Nanobody design against a HigA family addiction module antidote protein

The target was a HigA family addiction module antidote protein from unclassified Duganella, possibly a single domain of it: MPRHPGEILREEFLAPLGMKPYALSKALHVAPSHINGILTEKRAITADTALRLARCFGGDPQSWLNLQQAYDLKMAAKAA

The starting nanobody, numbered sequentially along the chain rather than by an antibody scheme: QVQLQESGGGLVQPGGSLRLSCAASGDISRFIAMGWYRQAPGHQRELVAVKPNNGDPIYTESVKGRFTISRDNARKMVYLQMNSLKPEDTAVYYCNARIWVFSGGTGRTYNYWGQGTQVTVSS

Modelled complex:
């Protein structure tokens, strides 16, 4: 089942690296509230955020958008 | 497919310095971070320092100002300069690389670990 990208960012990136949410907001050059929204699974990952995440951690920004799309499709299917 | 080999550990007096090195072999293109963890007897392995590919280094509080992590991507190396060493820094130090892999509509990260190098700080 697809996970919200915020869960993945929290569990697979921040926790293992010892990176706090505030440090991530500084690394991405975005407001702390923007990061908090993603990490609490209330805010979607946009293309701009995906680009910033790839710049910070490397990899393809498309991967973050694919995770978001998988989640959105699951939620839409449940609402139908 | 990726192997990590540490070197540079040893016995040092309090206040001394050591430099740990870690050589990576294989494909490092999927690494999201490299770093150092340590494990003292009777304790869980703990983060010491991590360098994300393009982010600022992250240090555990007890080593800030004394330890410096650096990476040389051309040589596939990560280093830990340890200054002002204290007895509580005594541990086996492990090199780590974390990679990100897509699987089944989700992403997971995986660790590669070195064998460890002993650092002992004692008079």

Every structure and binding outcome here came from a computed prediction of the interface, and none was measured.

The first candidate carried T106Y in the binder's CDR3, where T106 only grazed target R3, I8 and L67. The edit was predicted to be harmless but no help, and the parent, the best design so far, stayed. Y106 lay against target M1 and P2 and hydrogen-bonded to the M1 backbone. Chain ends are often mobile, which may explain why these contacts earned nothing.

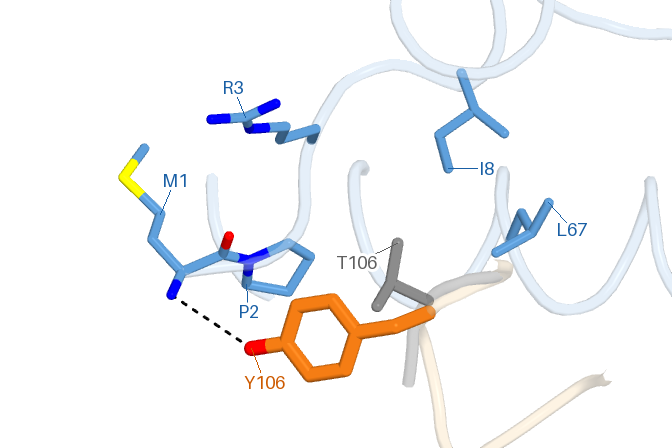
T106Y near target M1, P2, R3, I8 and L67, with the old side chain gray, the new one orange and target residues blue. Each close-up shows one of several predicted models, with close polar atoms joined by dashes; the text counts only contacts that most of the models share.

G105R replaced a CDR3 glycine that had brushed target L67 and A70. The predicted effect was neutral, and the edit was dropped. R105 rested on target A70 but formed no salt bridge, so its charge probably had little to offer.

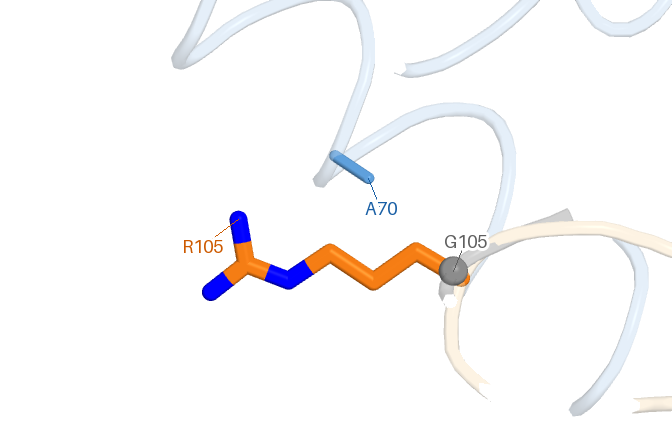
G105R beside target A70.

F102V shrank a CDR3 side chain that had sat against target S63, N66 and L67. This was predicted to improve binding greatly, and the candidate became the parent. V102 kept S63 and L67 and let go of N66. Elsewhere, the binder's G107 backbone gained a hydrogen bond to target R3, while binder T109 left target F13. A compact side chain may have let the loop settle better against this helix.

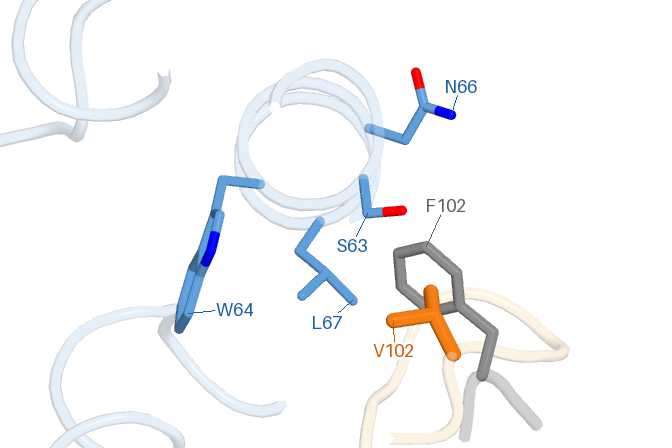
F102V with target S63, W64, N66 and L67.

R108D reversed the charge of a CDR3 residue that had leaned on target E12. The candidate was level with the parent by the score and was not kept. D108 formed a salt bridge with target R3 but sat close to the like charge of E12, so attraction and repulsion may have cancelled. The loop's contacts also shifted, with binder G105 replacing G107 as the hydrogen-bond partner of R3.

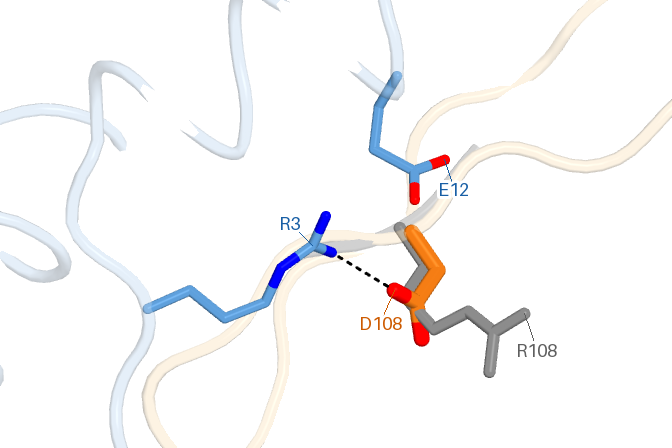
R108D with target R3 and E12.

T109I altered a CDR3 threonine that had packed against target E12, with hydrogen bonds involving the side chains and backbones of both residues. A large predicted loss ruled it out. The complex could not be modelled with confidence, leaving no new contacts to read. Isoleucine is branched like threonine but has no hydroxyl, which suggested that the polar link to E12 helped anchor the loop.

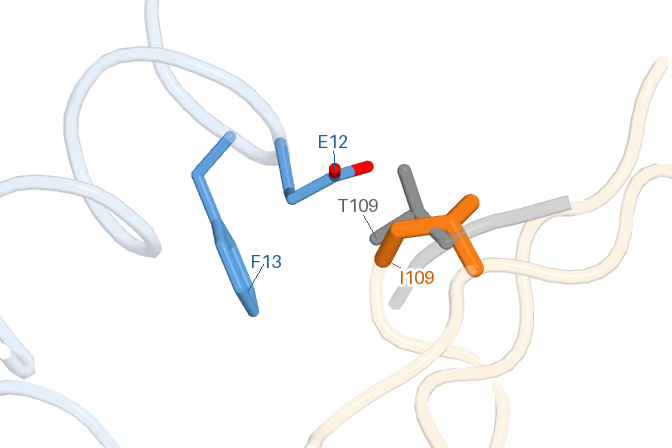
T109I with target E12 and F13.

G55A added a methyl group in CDR2, where the glycine had scarcely reached target C56. It was predicted to be very helpful and was carried forward. A55 made only glancing contact with target M19, A27 and C56, too little to explain the gain. Alanine restricts the backbone more than glycine, so it may have steadied the loop.

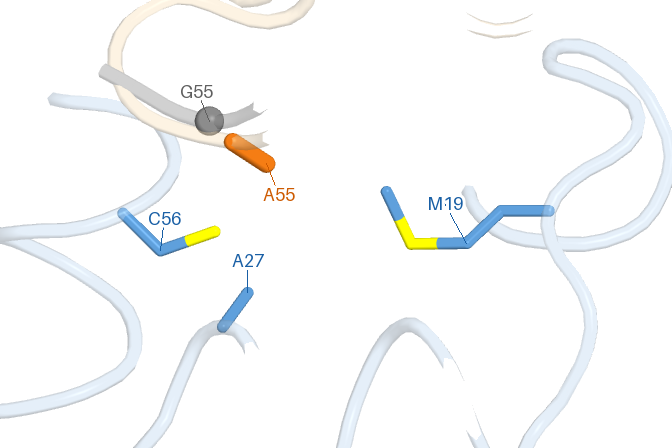
G55A near target M19, A27 and C56.

The next candidate combined F31V in CDR1 with W100F in CDR3. F31 had skimmed target F57, while W100 had pressed against target I8, F13, W64 and L67. The pair gave a predicted gain, and both edits entered the parent. V31 remained marginal, and F100 kept I8, F13 and W64 but not L67. Binder R108 lost its packing and salt bridge with target E12. The smaller ring seemed sufficient for this hydrophobic patch, though neither edit could be credited alone.

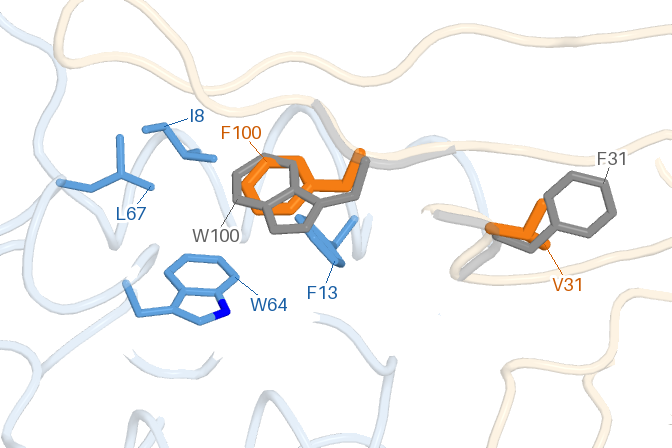
W100F and F31V, with target I8, F13, W64 and L67.

I99V trimmed a CDR3 residue with no lasting contact to the target. Predicted binding was essentially unchanged, and the parent stood. V99 made no stable contact either, and so similar a side chain probably left the loop's shape intact.

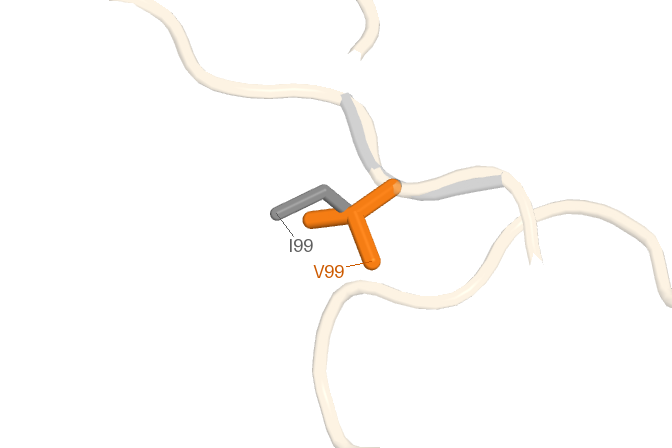
I99V, with no target residue close enough to be drawn.

N53F changed a CDR2 asparagine that had lain against target F57 and hydrogen-bonded to its backbone. The predicted effect was negligible, so N53 stayed. F53 covered target F57 and G58 without that bond, and binder Y37 lost its hydrogen bond to the target P16 backbone. Extra packing may have made up for the polar losses.

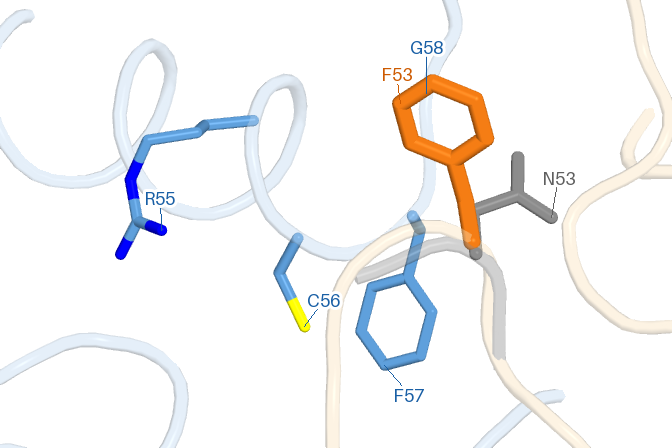
N53F with target R55, C56, F57 and G58.

T106L returned to the CDR3 threonine that lightly touched target R3, I8 and L67. It was predicted to be neither helpful nor harmful and was set aside. L106 only brushed target M1, P2 and L67. With threonine, tyrosine and leucine faring alike, the position appeared peripheral.

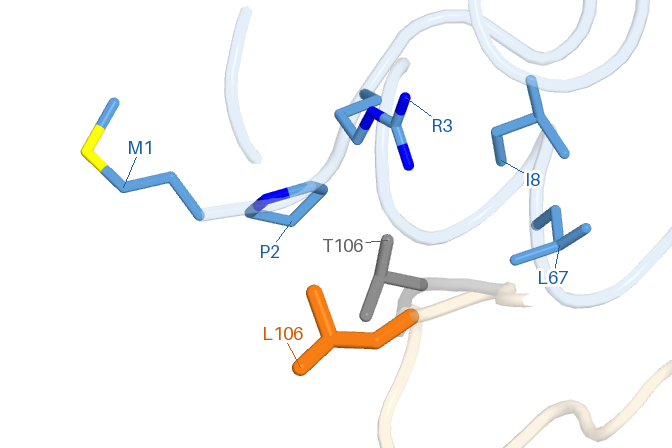
T106L near target M1, P2, R3, I8 and L67.

R98Y and F100Q were tried together in CDR3, where R98 had rested on target P16 and F100 on target I8, F13 and W64. The candidate was far inferior by the score and was discarded. Y98 packed against P16 and L17 and hydrogen-bonded to the P16 backbone, but Q100 retained only F13. Binder L47 also left target L17, and binder G107 lost its bond to target R3. Putting a polar amide in a hydrophobic patch was a plausible cause, although the tyrosine could have contributed.

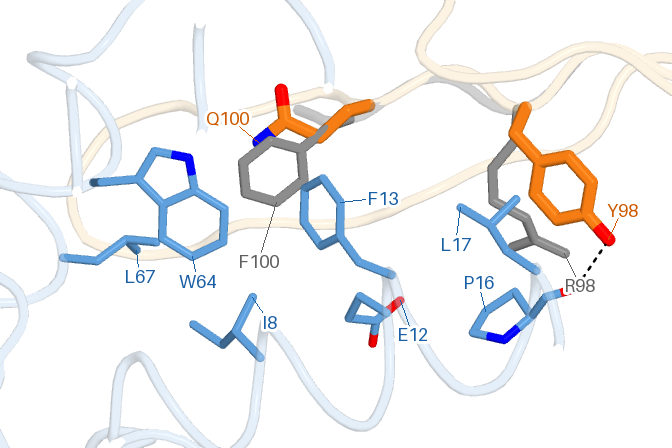
F100Q and R98Y, with target I8, E12, F13, P16, L17, W64 and L67.

F100P, on its own, replaced the same ring that lay against target I8, F13 and W64. It was predicted to impair binding severely, and F100 was retained. P100 hardly reached even F13. Proline probably left the patch unfilled, and its rigid backbone may also have distorted CDR3.

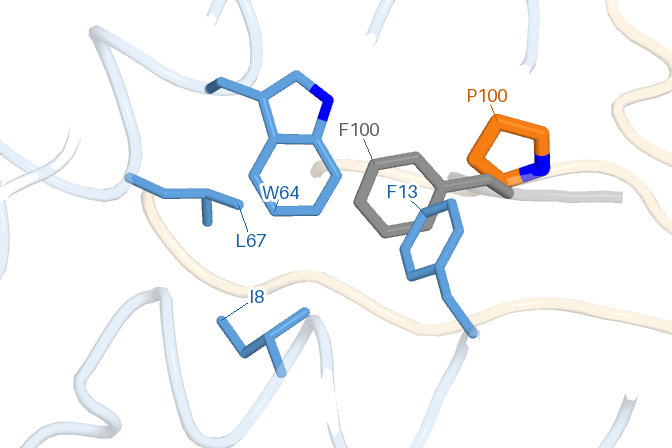
F100P with target I8, F13, W64 and L67.

Another candidate paired I32Y in CDR1 with G107S in CDR3. I32 had packed against target F13 and F57, and the G107 backbone had bonded to target R3. The predicted effect was negative, and neither edit was kept. Y32 held both phenylalanines, added target L17 and hydrogen-bonded to the target E12 backbone. S107 traded R3 for target L67, which binder F100 now also touched. Meanwhile, binder T109 lost its packing and backbone-mediated bonds with E12. Either edit might have displaced that anchor, the tyrosine by competing for E12 or the serine by reshaping the loop.

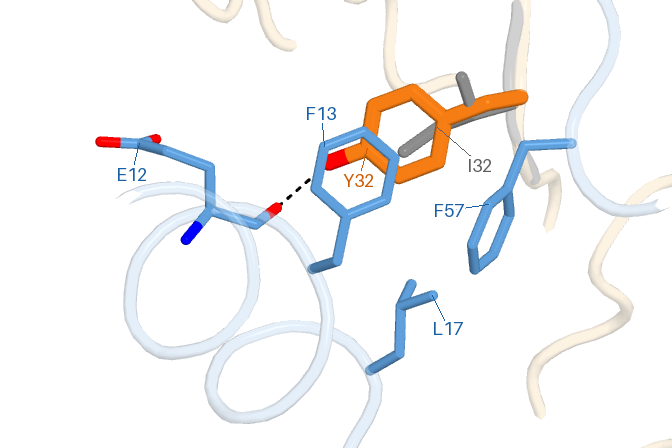
I32Y with target E12, F13, L17 and F57.

N53V in CDR2 came with V102T in CDR3. N53 had packed and hydrogen-bonded at target F57, and V102 had contacted target S63 and L67. Together they were predicted to be harmless, with no gain to justify a new parent. V53 kept only the packing on F57, and T102 kept only L67. Unless the effects offset each other, the N53 hydrogen bond was dispensable, and a small branched residue at 102 could be either polar or nonpolar.

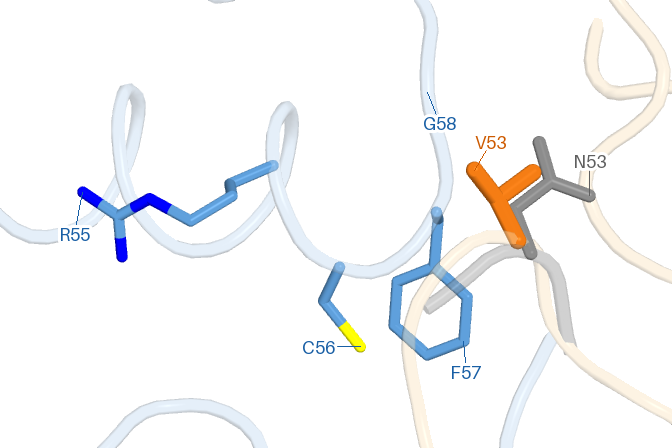
N53V with target R55, C56, F57 and G58.

I58V shortened a CDR2 side chain that had spanned target L17, G18 and M19. The candidate roughly tied with the parent by the score, and I58 remained. V58 touched only G18, and the bond from binder Y37 to target P16 disappeared again. These contacts apparently carried little weight.

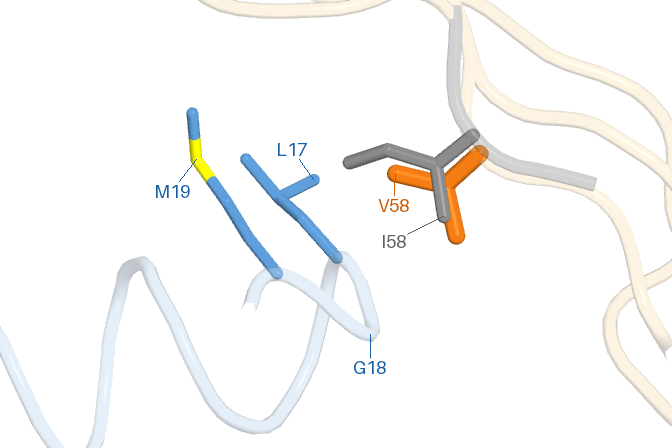
I58V with target L17, G18 and M19.

V50W enlarged a CDR2 residue that had sat against target L17. It was predicted to be very harmful and was rejected. W50 still touched L17, but binder A33 and L47 no longer did, and binder Y37 lost its bond to target P16. The bulky indole probably crowded the leucine out of the pocket that these smaller side chains formed.

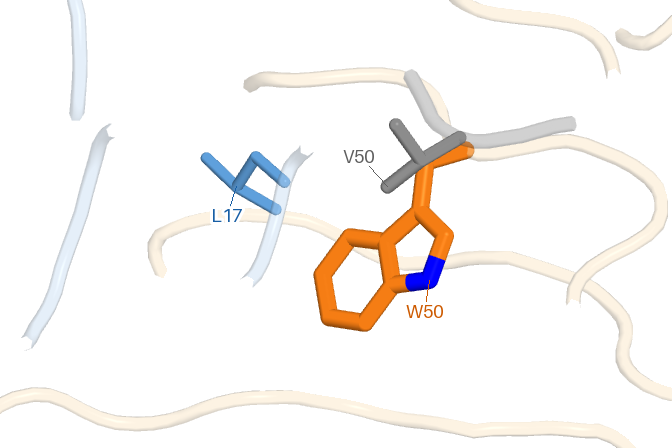
V50W beside target L17.

P52N replaced a CDR2 proline that had rested on target F57. The result was a large predicted loss, so the proline stayed. N52 still met F57, but binder N53, Y37 and L47 lost their respective links to the F57 backbone, the P16 backbone and L17 on the target. Such scattered losses suggested that proline held CDR2 in a shape that seated the surrounding interface.

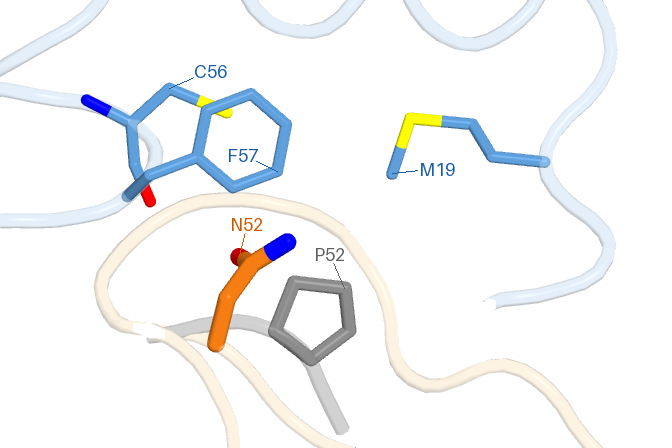
P52N with target M19, C56 and F57.

R98N and F100M changed the CDR3 residues that had contacted target P16 and the target I8, F13 and W64 patch, respectively. The combination was predicted to impair binding sharply and was not adopted. N98 touched L17 in place of P16, and M100 held only F13. Binder T109 picked up F13, but binder V50 and I58 left L17, and binder G107 lost target R3. A flexible methionine may have filled the patch less well than a ring, though the loss of arginine could also have mattered.

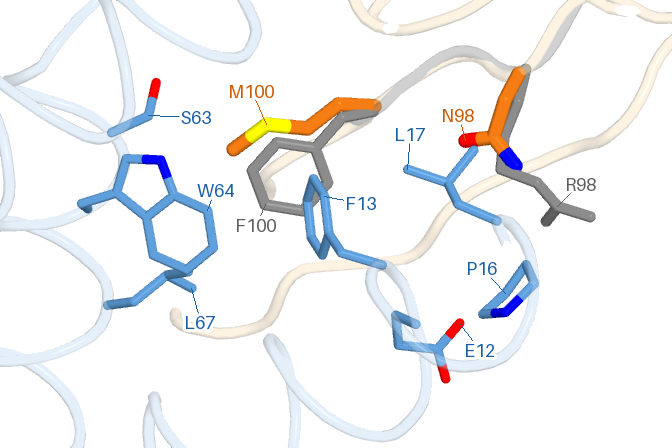
F100M and R98N, with target E12, F13, P16, L17, S63, W64 and L67.

A33G removed a CDR1 methyl group that had touched target L17. The candidate was inferior by the score, and the parent stood. G33 had no persistent contact, and binder L47 lost L17 as well. The methyl probably formed part of the wall around that leucine.

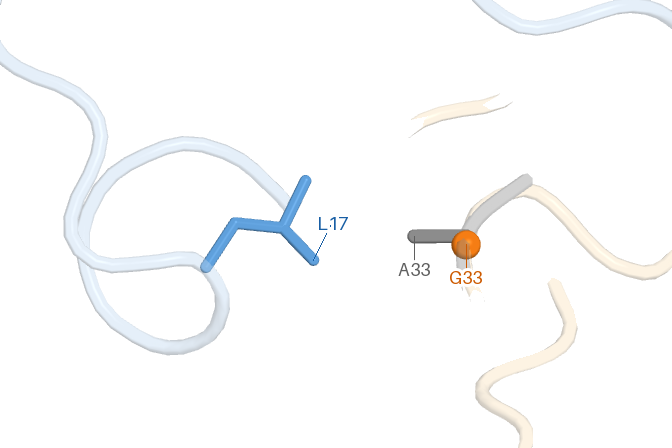
A33G beside target L17.

The best design carried F31V, G55A, W100F and F102V. It had a confidently modelled interface and was far superior to the start by the score.

Its sequence was: QVQLQESGGGLVQPGGSLRLSCAASGDISRVIAMGWYRQAPGHQRELVAVKPNNADPIYTESVKGRFTISRDNARKMVYLQMNSLKPEDTAVYYCNARIFVVSGGTGRTYNYWGQGTQVTVSS

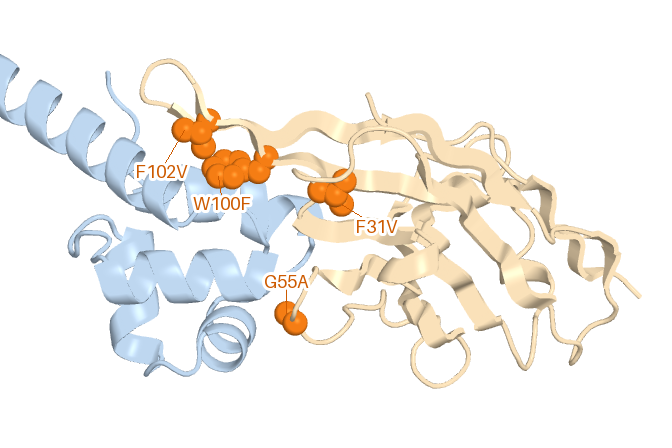
The final complex, with the target pale blue, the binder pale orange and side chains that differ from the start as orange spheres.

Overall, the predictions favored a closely fitted hydrophobic surface with a polar anchor. Target L17 was best enclosed by modest nonpolar side chains at binder A33, L47 and V50. The target I8, F13 and W64 patch suited an aromatic ring at binder 100, and target S63 and L67 suited a small branched residue at 102. Target E12 called for hydrogen bonding from binder T109. In CDR2, proline at 52 and alanine at 55 were favored, possibly for loop shape. Binder I32 against target F13 and F57, and binder N54 bonded to the target R55 and C56 backbone, persisted from the start but were never tested alone.

The predictions argued against crowding or hollowing the pocket for target L17, swapping binder T109 for a nonpolar side chain, replacing binder P52 with asparagine, or giving up the ring at 100. The edits tried at binder 53, 58, 99, 105, 106 and 108 were tolerated, but even those that added contacts brought no predicted gain.